# Mutating a minibinder against a Capnocytophaga tetratricopeptide repeat protein

The target was a tetratricopeptide repeat protein from Capnocytophaga, possibly a single domain of it.

Target sequence: MRKVIVILCSLCFTFISNAQENEDIASLKENAEKGEVGAQLKLAGYYALGQGGLEQSYEKSFYWTNKAAEQGNTLAQATIGNSYFLGRGVIQSDEKAFYWAKKSAEGNNEIGQSLLATLYFLGKGVAKSNEEGIYWAKKSAEQGFPDAQYLLALCYNEGRGVKKNKQQTIYWLNKACNNPYWLNKNPSYNNSNNKACEMLKKNQVRLFISNERKNIKRNESL

Starting minibinder sequence: MDTKTREQGVSVVLEAFDRMGITKNNSMPKYDKKIVKRVLEIYGIDSYTDEDVEEIYEEVLELIQ

Predicted complex (target, then binder):
Amino acid sequence: MRKVIVILCSLCFTFISNAQENEDIASLKENAEKGEVGAQLKLAGYYALGQGGLEQSYEKSFYWTNKAAEQGNTLAQATIGNSYFLGRGVIQSDEKAFYWAKKSAEGNNEIGQSLLATLYFLGKGVAKSNEEGIYWAKKSAEQGFPDAQYLLALCYNEGRGVKKNKQQTIYWLNKACNNPYWLNKNPSYNNSNNKACEMLKKNQVRLFISNERKNIKRNESL
Amino acid sequence: MDTKTREQGVSVVLEAFDRMGITKNNSMPKYDKKIVKRVLEIYGIDSYTDEDVEEIYEEVLELIQ
Repeated sequence: MRKVIVILCSLCFTFISNAQENEDIASLKENAEKGEVGAQLKLAGYYALGQGGLEQSYEKSFYWTNKAAEQGNTLAQATIGNSYFLGRGVIQSDEKAFYWAKKSAEGNNEIGQSLLATLYFLGKGVAKSNEEGIYWAKKSAEQGFPDAQYLLALCYNEGRGVKKNKQQTIYWLNKACNNPYWLNKNPSYNNSNNKACEMLKKNQVRLFISNERKNIKRNESL
Repeated sequence: MDTKTREQGVSVVLEAFDRMGITKNNSMPKYDKKIVKRVLEIYGIDSYTDEDVEEIYEEVLELIQ
């Protein structure tokens, strides 16, 4: 059972869900062909969602995202890494997922850091390492990525790559639960916050009961 | 596929689809059934049939939202 790998945290990319009503698709395509990274990413989003009068295509979304990734865009690099990890719009490859996740993570992108941590925990595209997994999960979590915050909390709860620590578990659960990151980008993506909130409530109830037992025990010894 | 493994499979695929923004209205079966298979394998659920994938896919889409 792979309980610690419960969160595919790097799957949480959101393409822009609303086409701009006055967006000129022909101009967008021209600018993307000229190498404008913003145009490439917007066009990739339209293909991923079938918006802007474009037929939905993950393959064409991958193509334009890959162009932006090759130009050093760290969000695009994380997106390409996820595409390879899942085989979405491209033939699946753990090795290429690792390559792009590493580039994104070293470029300080929190989503790429979370994907890289996941790949190390799973040993996908790289030799398994809980130590590297924790290192990159911490970097992503400290940047406020809620999926990495929840993953890190699970690691402290189970002692995976770190010593079990209930205070750290509760700390990172609280961060993930109260994090507006995905609500600001796509309100339908609040599920990771919900799971963190549910686990936080369970741990706070346990903590409250434990403290009441300690208080009773202390009073009895007085 | 036994009931416990099926429930685990539905749970992890549901989480993946939610994180990916896959809903009943926007799902593309050709691509998203491959995602079902990949997610099951990532979570160590390696014994499944095409019927299992189809049933998990459809159940997840009914549960999402």

All structures and binding effects described here were predicted, and none was measured.

## Helix 2 and the target's F85 and Y58 regions

The first variant carried I42D in binder helix 2, where the isoleucine had rested against target L8 and F85. It was predicted to associate less readily than its parent, the starting design, and was dropped. The model could not place it reliably, but a carboxylate probably made a poor neighbour for those hydrophobic side chains, which offer nothing in return for the water it must shed.

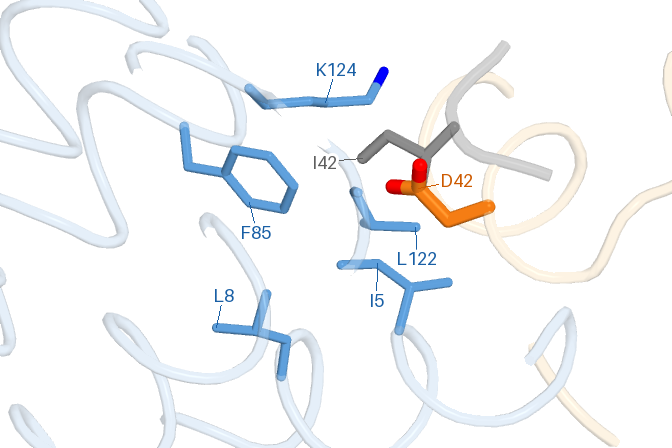
Binder I42D near target L8, F85 and L122, with the old side chain in gray, the new one in orange and target residues in blue. Only one of the repeated predictions is pictured each time, with dashes for its possible hydrogen bonds; the discussion ignores those that don't recur across predictions.

Y31I replaced a helix 2 tyrosine that lay against target Y58 and E59 and hydrogen-bonded to E59. Introducing it brought a decline in predicted binding, so the parent stayed. No dependable binding mode emerged. Isoleucine cannot hydrogen-bond through its side chain, and may have been too nonpolar for this patch.

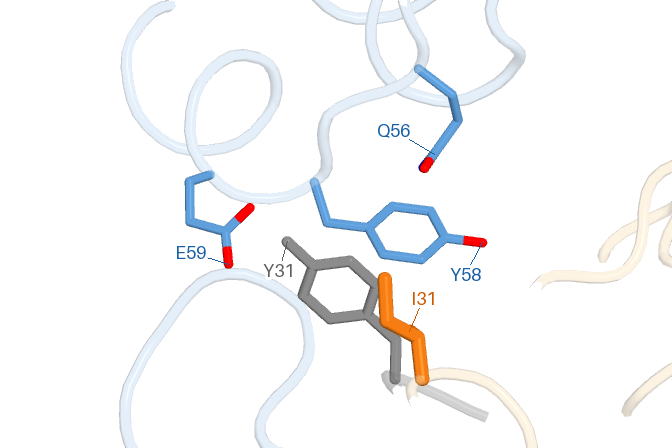
Binder Y31I beside target Q56, Y58 and E59.

## The helix faces toward target K195, D94 and Y58

E15F changed a helix 1 glutamate that leaned on target K195 and formed a salt bridge with it. Here, modelled binding got far better, and the variant became the parent.

The phenylalanine touched target C9 and K195, and the binder shifted. Binder S11 gained a hydrogen bond to target K195, binder R19 reached target W182, and binder M20 made a backbone hydrogen bond with target R88. Backbone hydrogen bonds were lost between binder R19 and target Y189, and between binder Y43 and target V6. An exposed salt bridge is often worth little, so the ring's nonpolar surface and the new seating plausibly outweighed it.

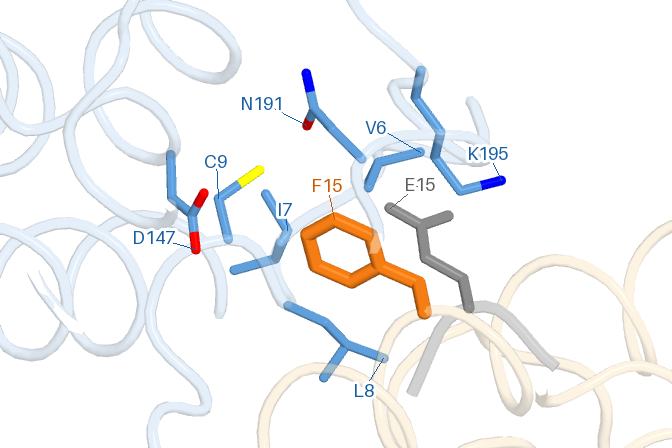
Binder E15F among target C9, D147 and K195.

R38V replaced a helix 2 arginine that formed a salt bridge with target D94 and hydrogen-bonded to the backbone of target F85. It also lay against target L86 and Q92, near the like charge of target K124. Per the model, the mutation probably lowered affinity by a large margin, and it was not kept. The variant had no trustworthy placement, and valine presumably lacked both the reach and the polar groups for those contacts.

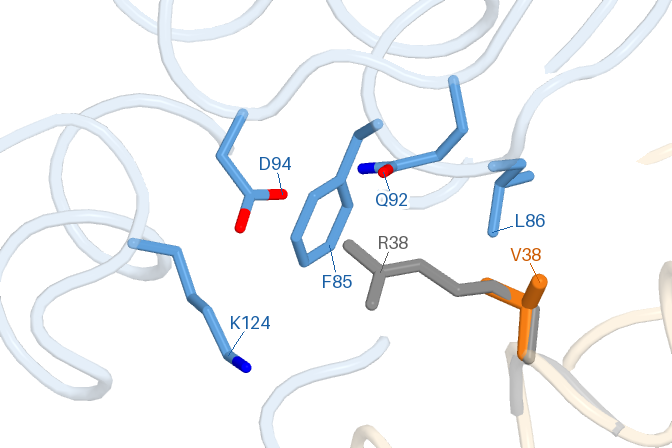
Binder R38V laid onto the parent's pose, with target F85, L86, Q92 and D94.

Y31Q returned to the binder tyrosine, which in this parent touched only target Y58. The outcome was a gain in predicted binding, and the mutation was carried forward alongside E15F. Glutamine still rested on target Y58, while binder I35 lost contact with target L86. These contacts did not explain the gain, although the contrast with isoleucine suggested that the site suited a polar side chain and needed no ring.

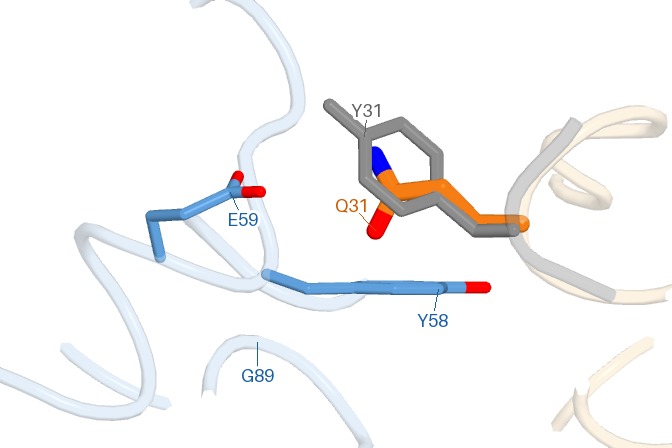
Binder Y31Q with target Y58, E59 and G89.

## The binder's N-terminus and the target's Y189 and D94 regions

D2N removed a charge from the binder's N-terminal loop, where the aspartate had no lasting contact with the target. The variant was predicted to associate about as readily as the parent, which was retained. Asparagine made no steady contact either, so this charge probably mattered little to the interface.

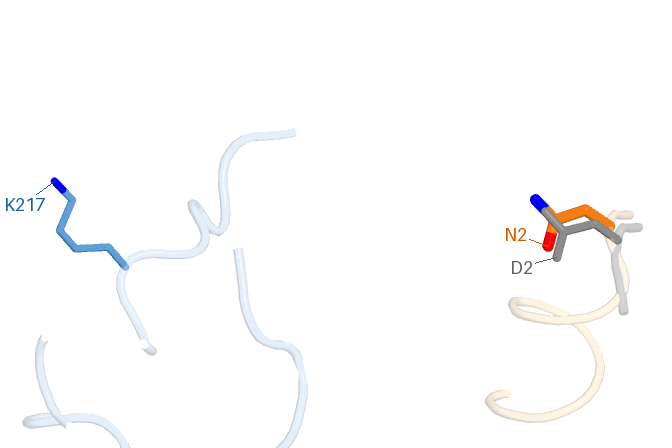
Binder D2N shown with target K217.

D18I altered a helix 1 aspartate that sat against target Y189. Putting isoleucine there produced a decline in computed binding, and the parent stood. The new side chain touched target S192 instead, and the binder moved, bringing its L14 against target A196 and its F15 against target A196 and L200. The added hydrophobic contacts did not pay off, perhaps because an acidic side chain held the binder more favourably beside this largely polar target loop.

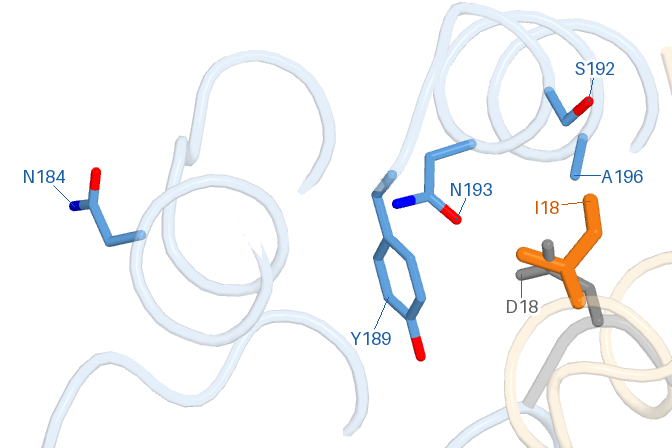
Binder D18I near target Y189, S192 and A196.

R38L again replaced the binder arginine that engaged target D94, L86, Q92 and the F85 backbone. With leucine, predicted binding got far worse, and the arginine stayed. The model found no convincing arrangement for the complex. Leucine is longer than valine but equally unable to form a salt bridge or side-chain hydrogen bond, so nonpolar bulk alone was apparently insufficient.

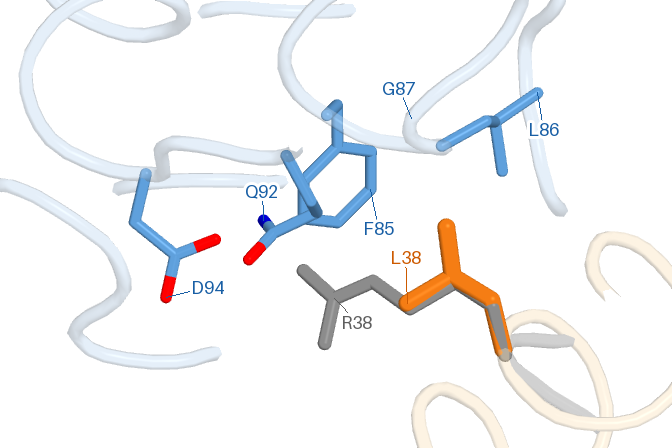
Binder R38L overlaid on the parent's pose, beside target F85, L86, Q92 and D94.

Q8R added a positive charge in helix 1, at a glutamine with no persistent target contact. According to the model, it probably lowered affinity, and it was discarded. The arginine also found no steady partner, so the contacts left this result unexplained.

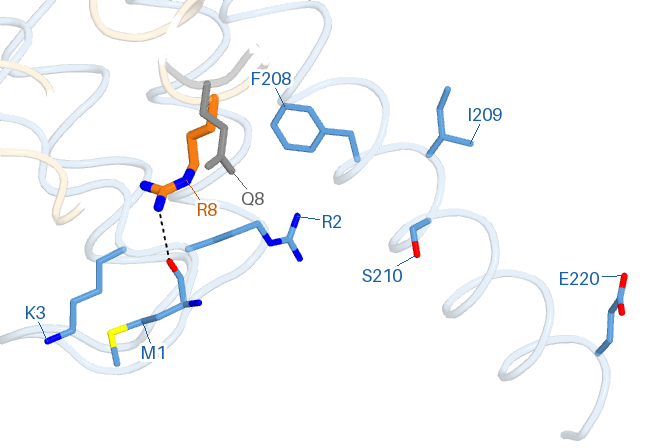
Binder Q8R with target residues including R2, K3, F208 and E220.

## Around target N186, F85 and R88

The next variant combined V12M and D18E in helix 1. Binder V12 had no steady target contact, while binder D18 lay against target Y189. The result was a gain in modelled binding, and both mutations joined E15F and Y31Q in the parent.

Binder M12 only grazed target V6 and K195, whereas binder E18 kept the Y189 contact and added a backbone hydrogen bond with target N186. The pose shifted, and binder L14 met target N193. Binder M20 met target L11 but lost its backbone hydrogen bond with target R88. Keeping the acid while lengthening it may have suited the target loop, but neither mutation was tried alone, so neither could take the credit.

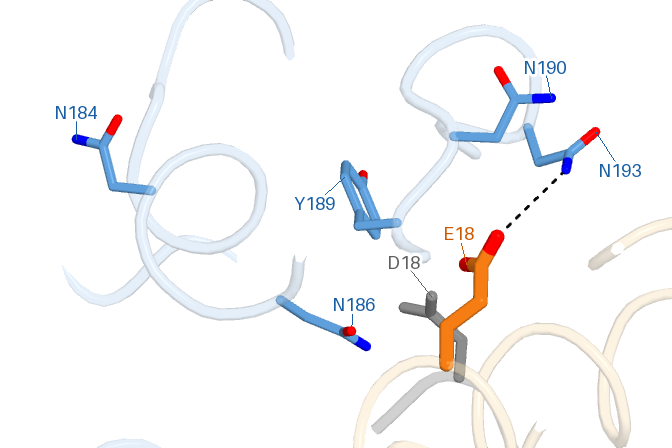
Binder D18E beside target N186, Y189 and N193.

R38K and I42K came together in helix 2. The arginine had engaged target F85, L86, Q92 and D94, and the isoleucine had covered target L8 and F85. This variant was predicted to associate far less readily than the parent and was set aside. It could not be positioned with any certainty. Lysine at 38 kept the charge but lacked arginine's broad hydrogen-bonding group, while lysine at 42 put a charge into a hydrophobic contact. Either or both could have been responsible.

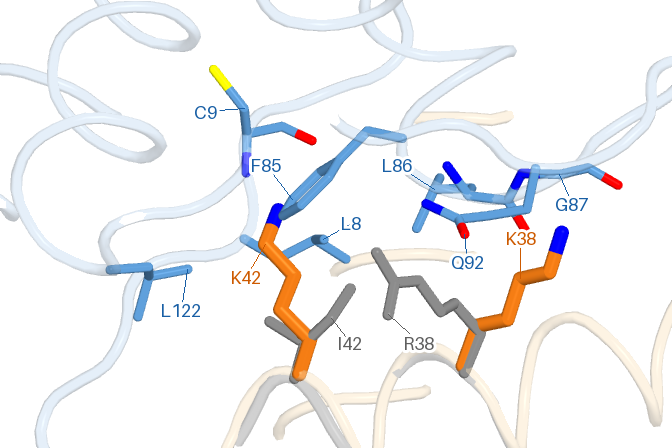
Binder R38K and I42K laid onto the parent's pose, with target L8, F85, L86 and Q92.

M20L in helix 1 was paired with N26E in the following loop. The methionine had touched target L11 and R88, and the asparagine had a backbone hydrogen bond with target Q56. Introducing the pair gave a decline in predicted binding, so neither was kept.

Binder E26 preserved the bond to target Q56. Binder L20 lay against target L86 and R88 and regained the backbone hydrogen bond with R88, but no longer touched target L11. Elsewhere, binder I35 recovered target L86 and binder L14 lost target N193. The loss of methionine's flexible reach or the added loop charge might have been costly, but the two effects could not be separated.

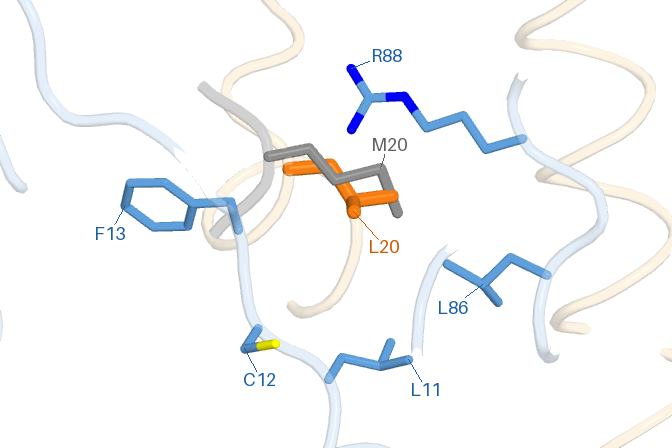
Binder M20L among target L11, L86 and R88.

## The target's D147 site, N-terminal stretch and Y58 patch

R19Y replaced a helix 1 arginine that lay against target S10 and W182 and formed a salt bridge with target D147. In this case, predicted binding got far worse, and the parent was unchanged. No reliable complex was obtained. Tyrosine offered a ring that might have met the tryptophan, but it probably could not make up for the missing charge pair.

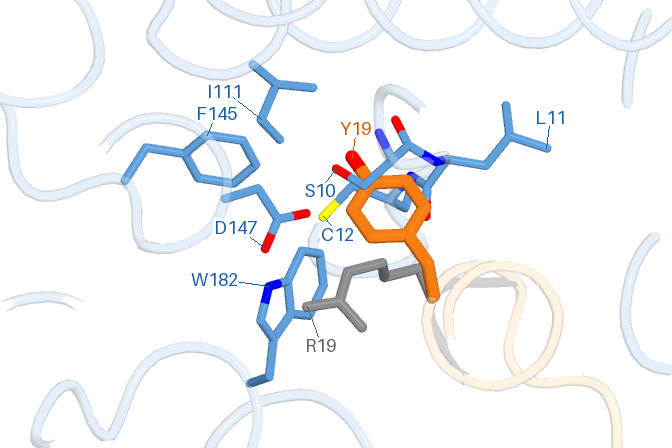
Binder R19Y superimposed on the parent's pose, near target S10, D147 and W182.

Y43D changed a helix 2 tyrosine that touched target V6 and L8 and hydrogen-bonded to the V6 backbone. Per the model, it probably left affinity about the same, and the tyrosine was retained. Aspartate touched target I5 instead. The tyrosine's contacts with this possibly flexible stretch therefore seemed to contribute little, and aspartate was tolerated better here than at neighbouring binder position 42.

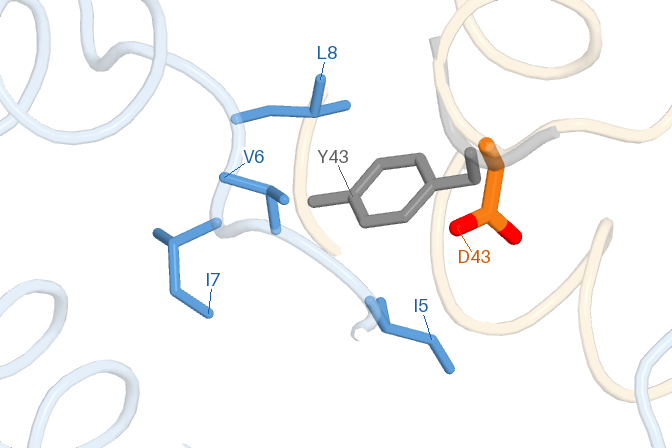
Binder Y43D alongside target I5, V6, I7 and L8.

D32L replaced a helix 2 aspartate that both rested on target Y58 and hydrogen-bonded to it. The outcome was a large loss of predicted binding, and the mutation was rejected. The variant's position on the target was uncertain. Leucine has a similar branched shape but cannot accept a hydrogen bond through its side chain, which pointed to the carboxylate as the useful feature.

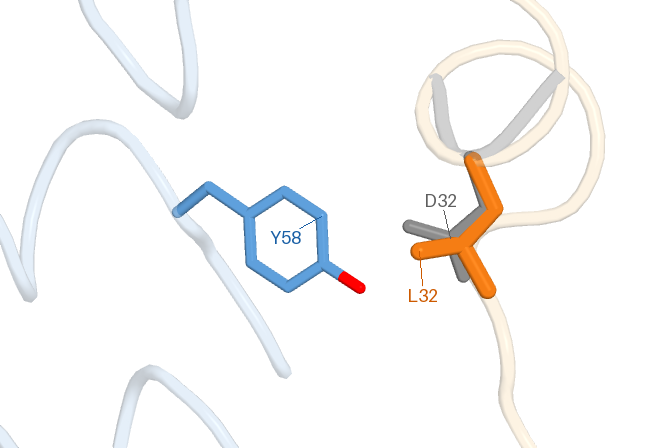
Binder D32L laid onto the parent's pose, next to target Y58.

Q31R changed the adjacent binder glutamine, which also sat against target Y58. The variant was predicted to associate far less readily than the parent, so glutamine remained. There was no dependable structure to inspect. Although target E59 offered a possible partner, arginine may have been too long for the site or been repelled by target R88.

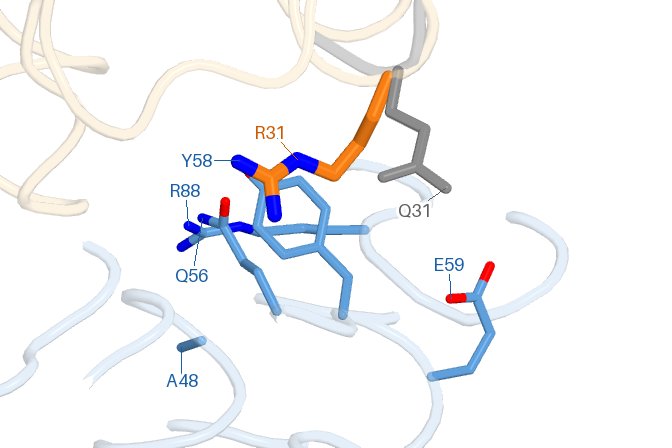
Binder Q31R overlaid on the parent's pose, with target Q56, Y58, E59 and R88.

R19M revisited the binder arginine that paired with target D147 and lay against target S10 and W182. Introducing methionine brought a steep decline in computed binding, and it was not carried forward. The model settled on no credible binding mode. Methionine kept much of the length and flexibility, so this result, like the one for tyrosine, suggested that the site depended on arginine's charged tip.

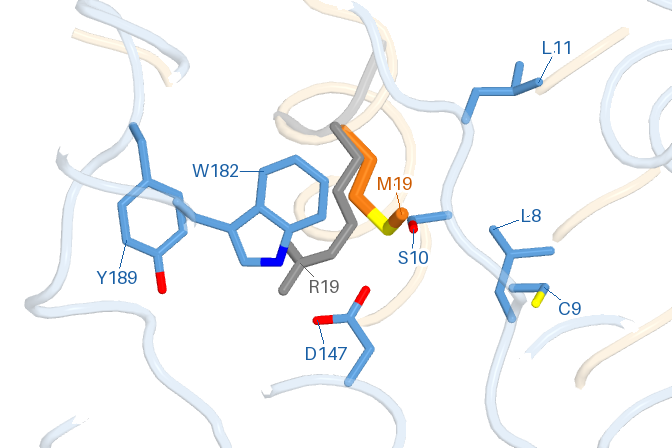
Binder R19M laid onto the parent's pose, among target S10, D147, W182 and Y189.

## The whole interface

The best design carried V12M, E15F, D18E and Y31Q. It was predicted to bind far better than the starting design, and its interface was modelled with confidence.

Final sequence: MDTKTREQGVSMVLFAFERMGITKNNSMPKQDKKIVKRVLEIYGIDSYTDEDVEEIYEEVLELIQ

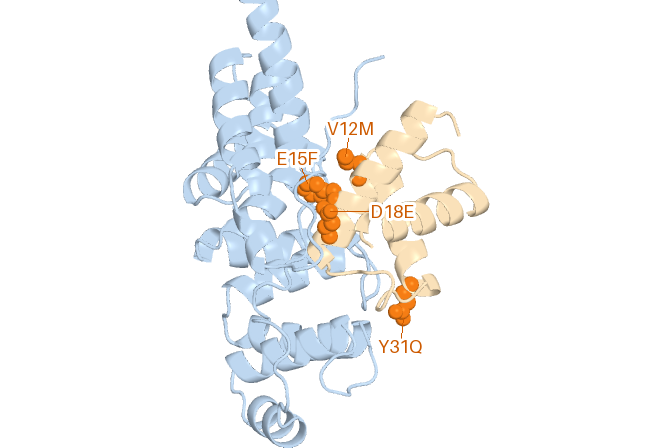
The whole final complex, with the target in pale blue, the binder in pale orange and the side chains that differ from the start as orange spheres.

The predictions favoured arginine at binder positions 19 and 38, paired with target D147 and D94 respectively, and aspartate at 32 to hydrogen-bond with target Y58. Beside that aspartate, binder position 31 did best with neutral, polar glutamine. Binder position 42 favoured hydrophobic isoleucine against target L8 and F85.

On helix 1, phenylalanine at binder position 15 gave the largest predicted gain and ended up against target D147. Glutamate at 18, beside target N186 and Y189, was favoured together with methionine at 12. Methionine at 20 and asparagine at 26 were likewise preferred only as a pair.

The predictions argued against uncharged replacements for either arginine, leucine at binder position 32, isoleucine at 18, isoleucine or arginine at 31, and a charge at 42. Arginine at 8 was also disfavoured despite making no steady contact, whereas binder positions 2 and 43 tolerated the mutations tried there.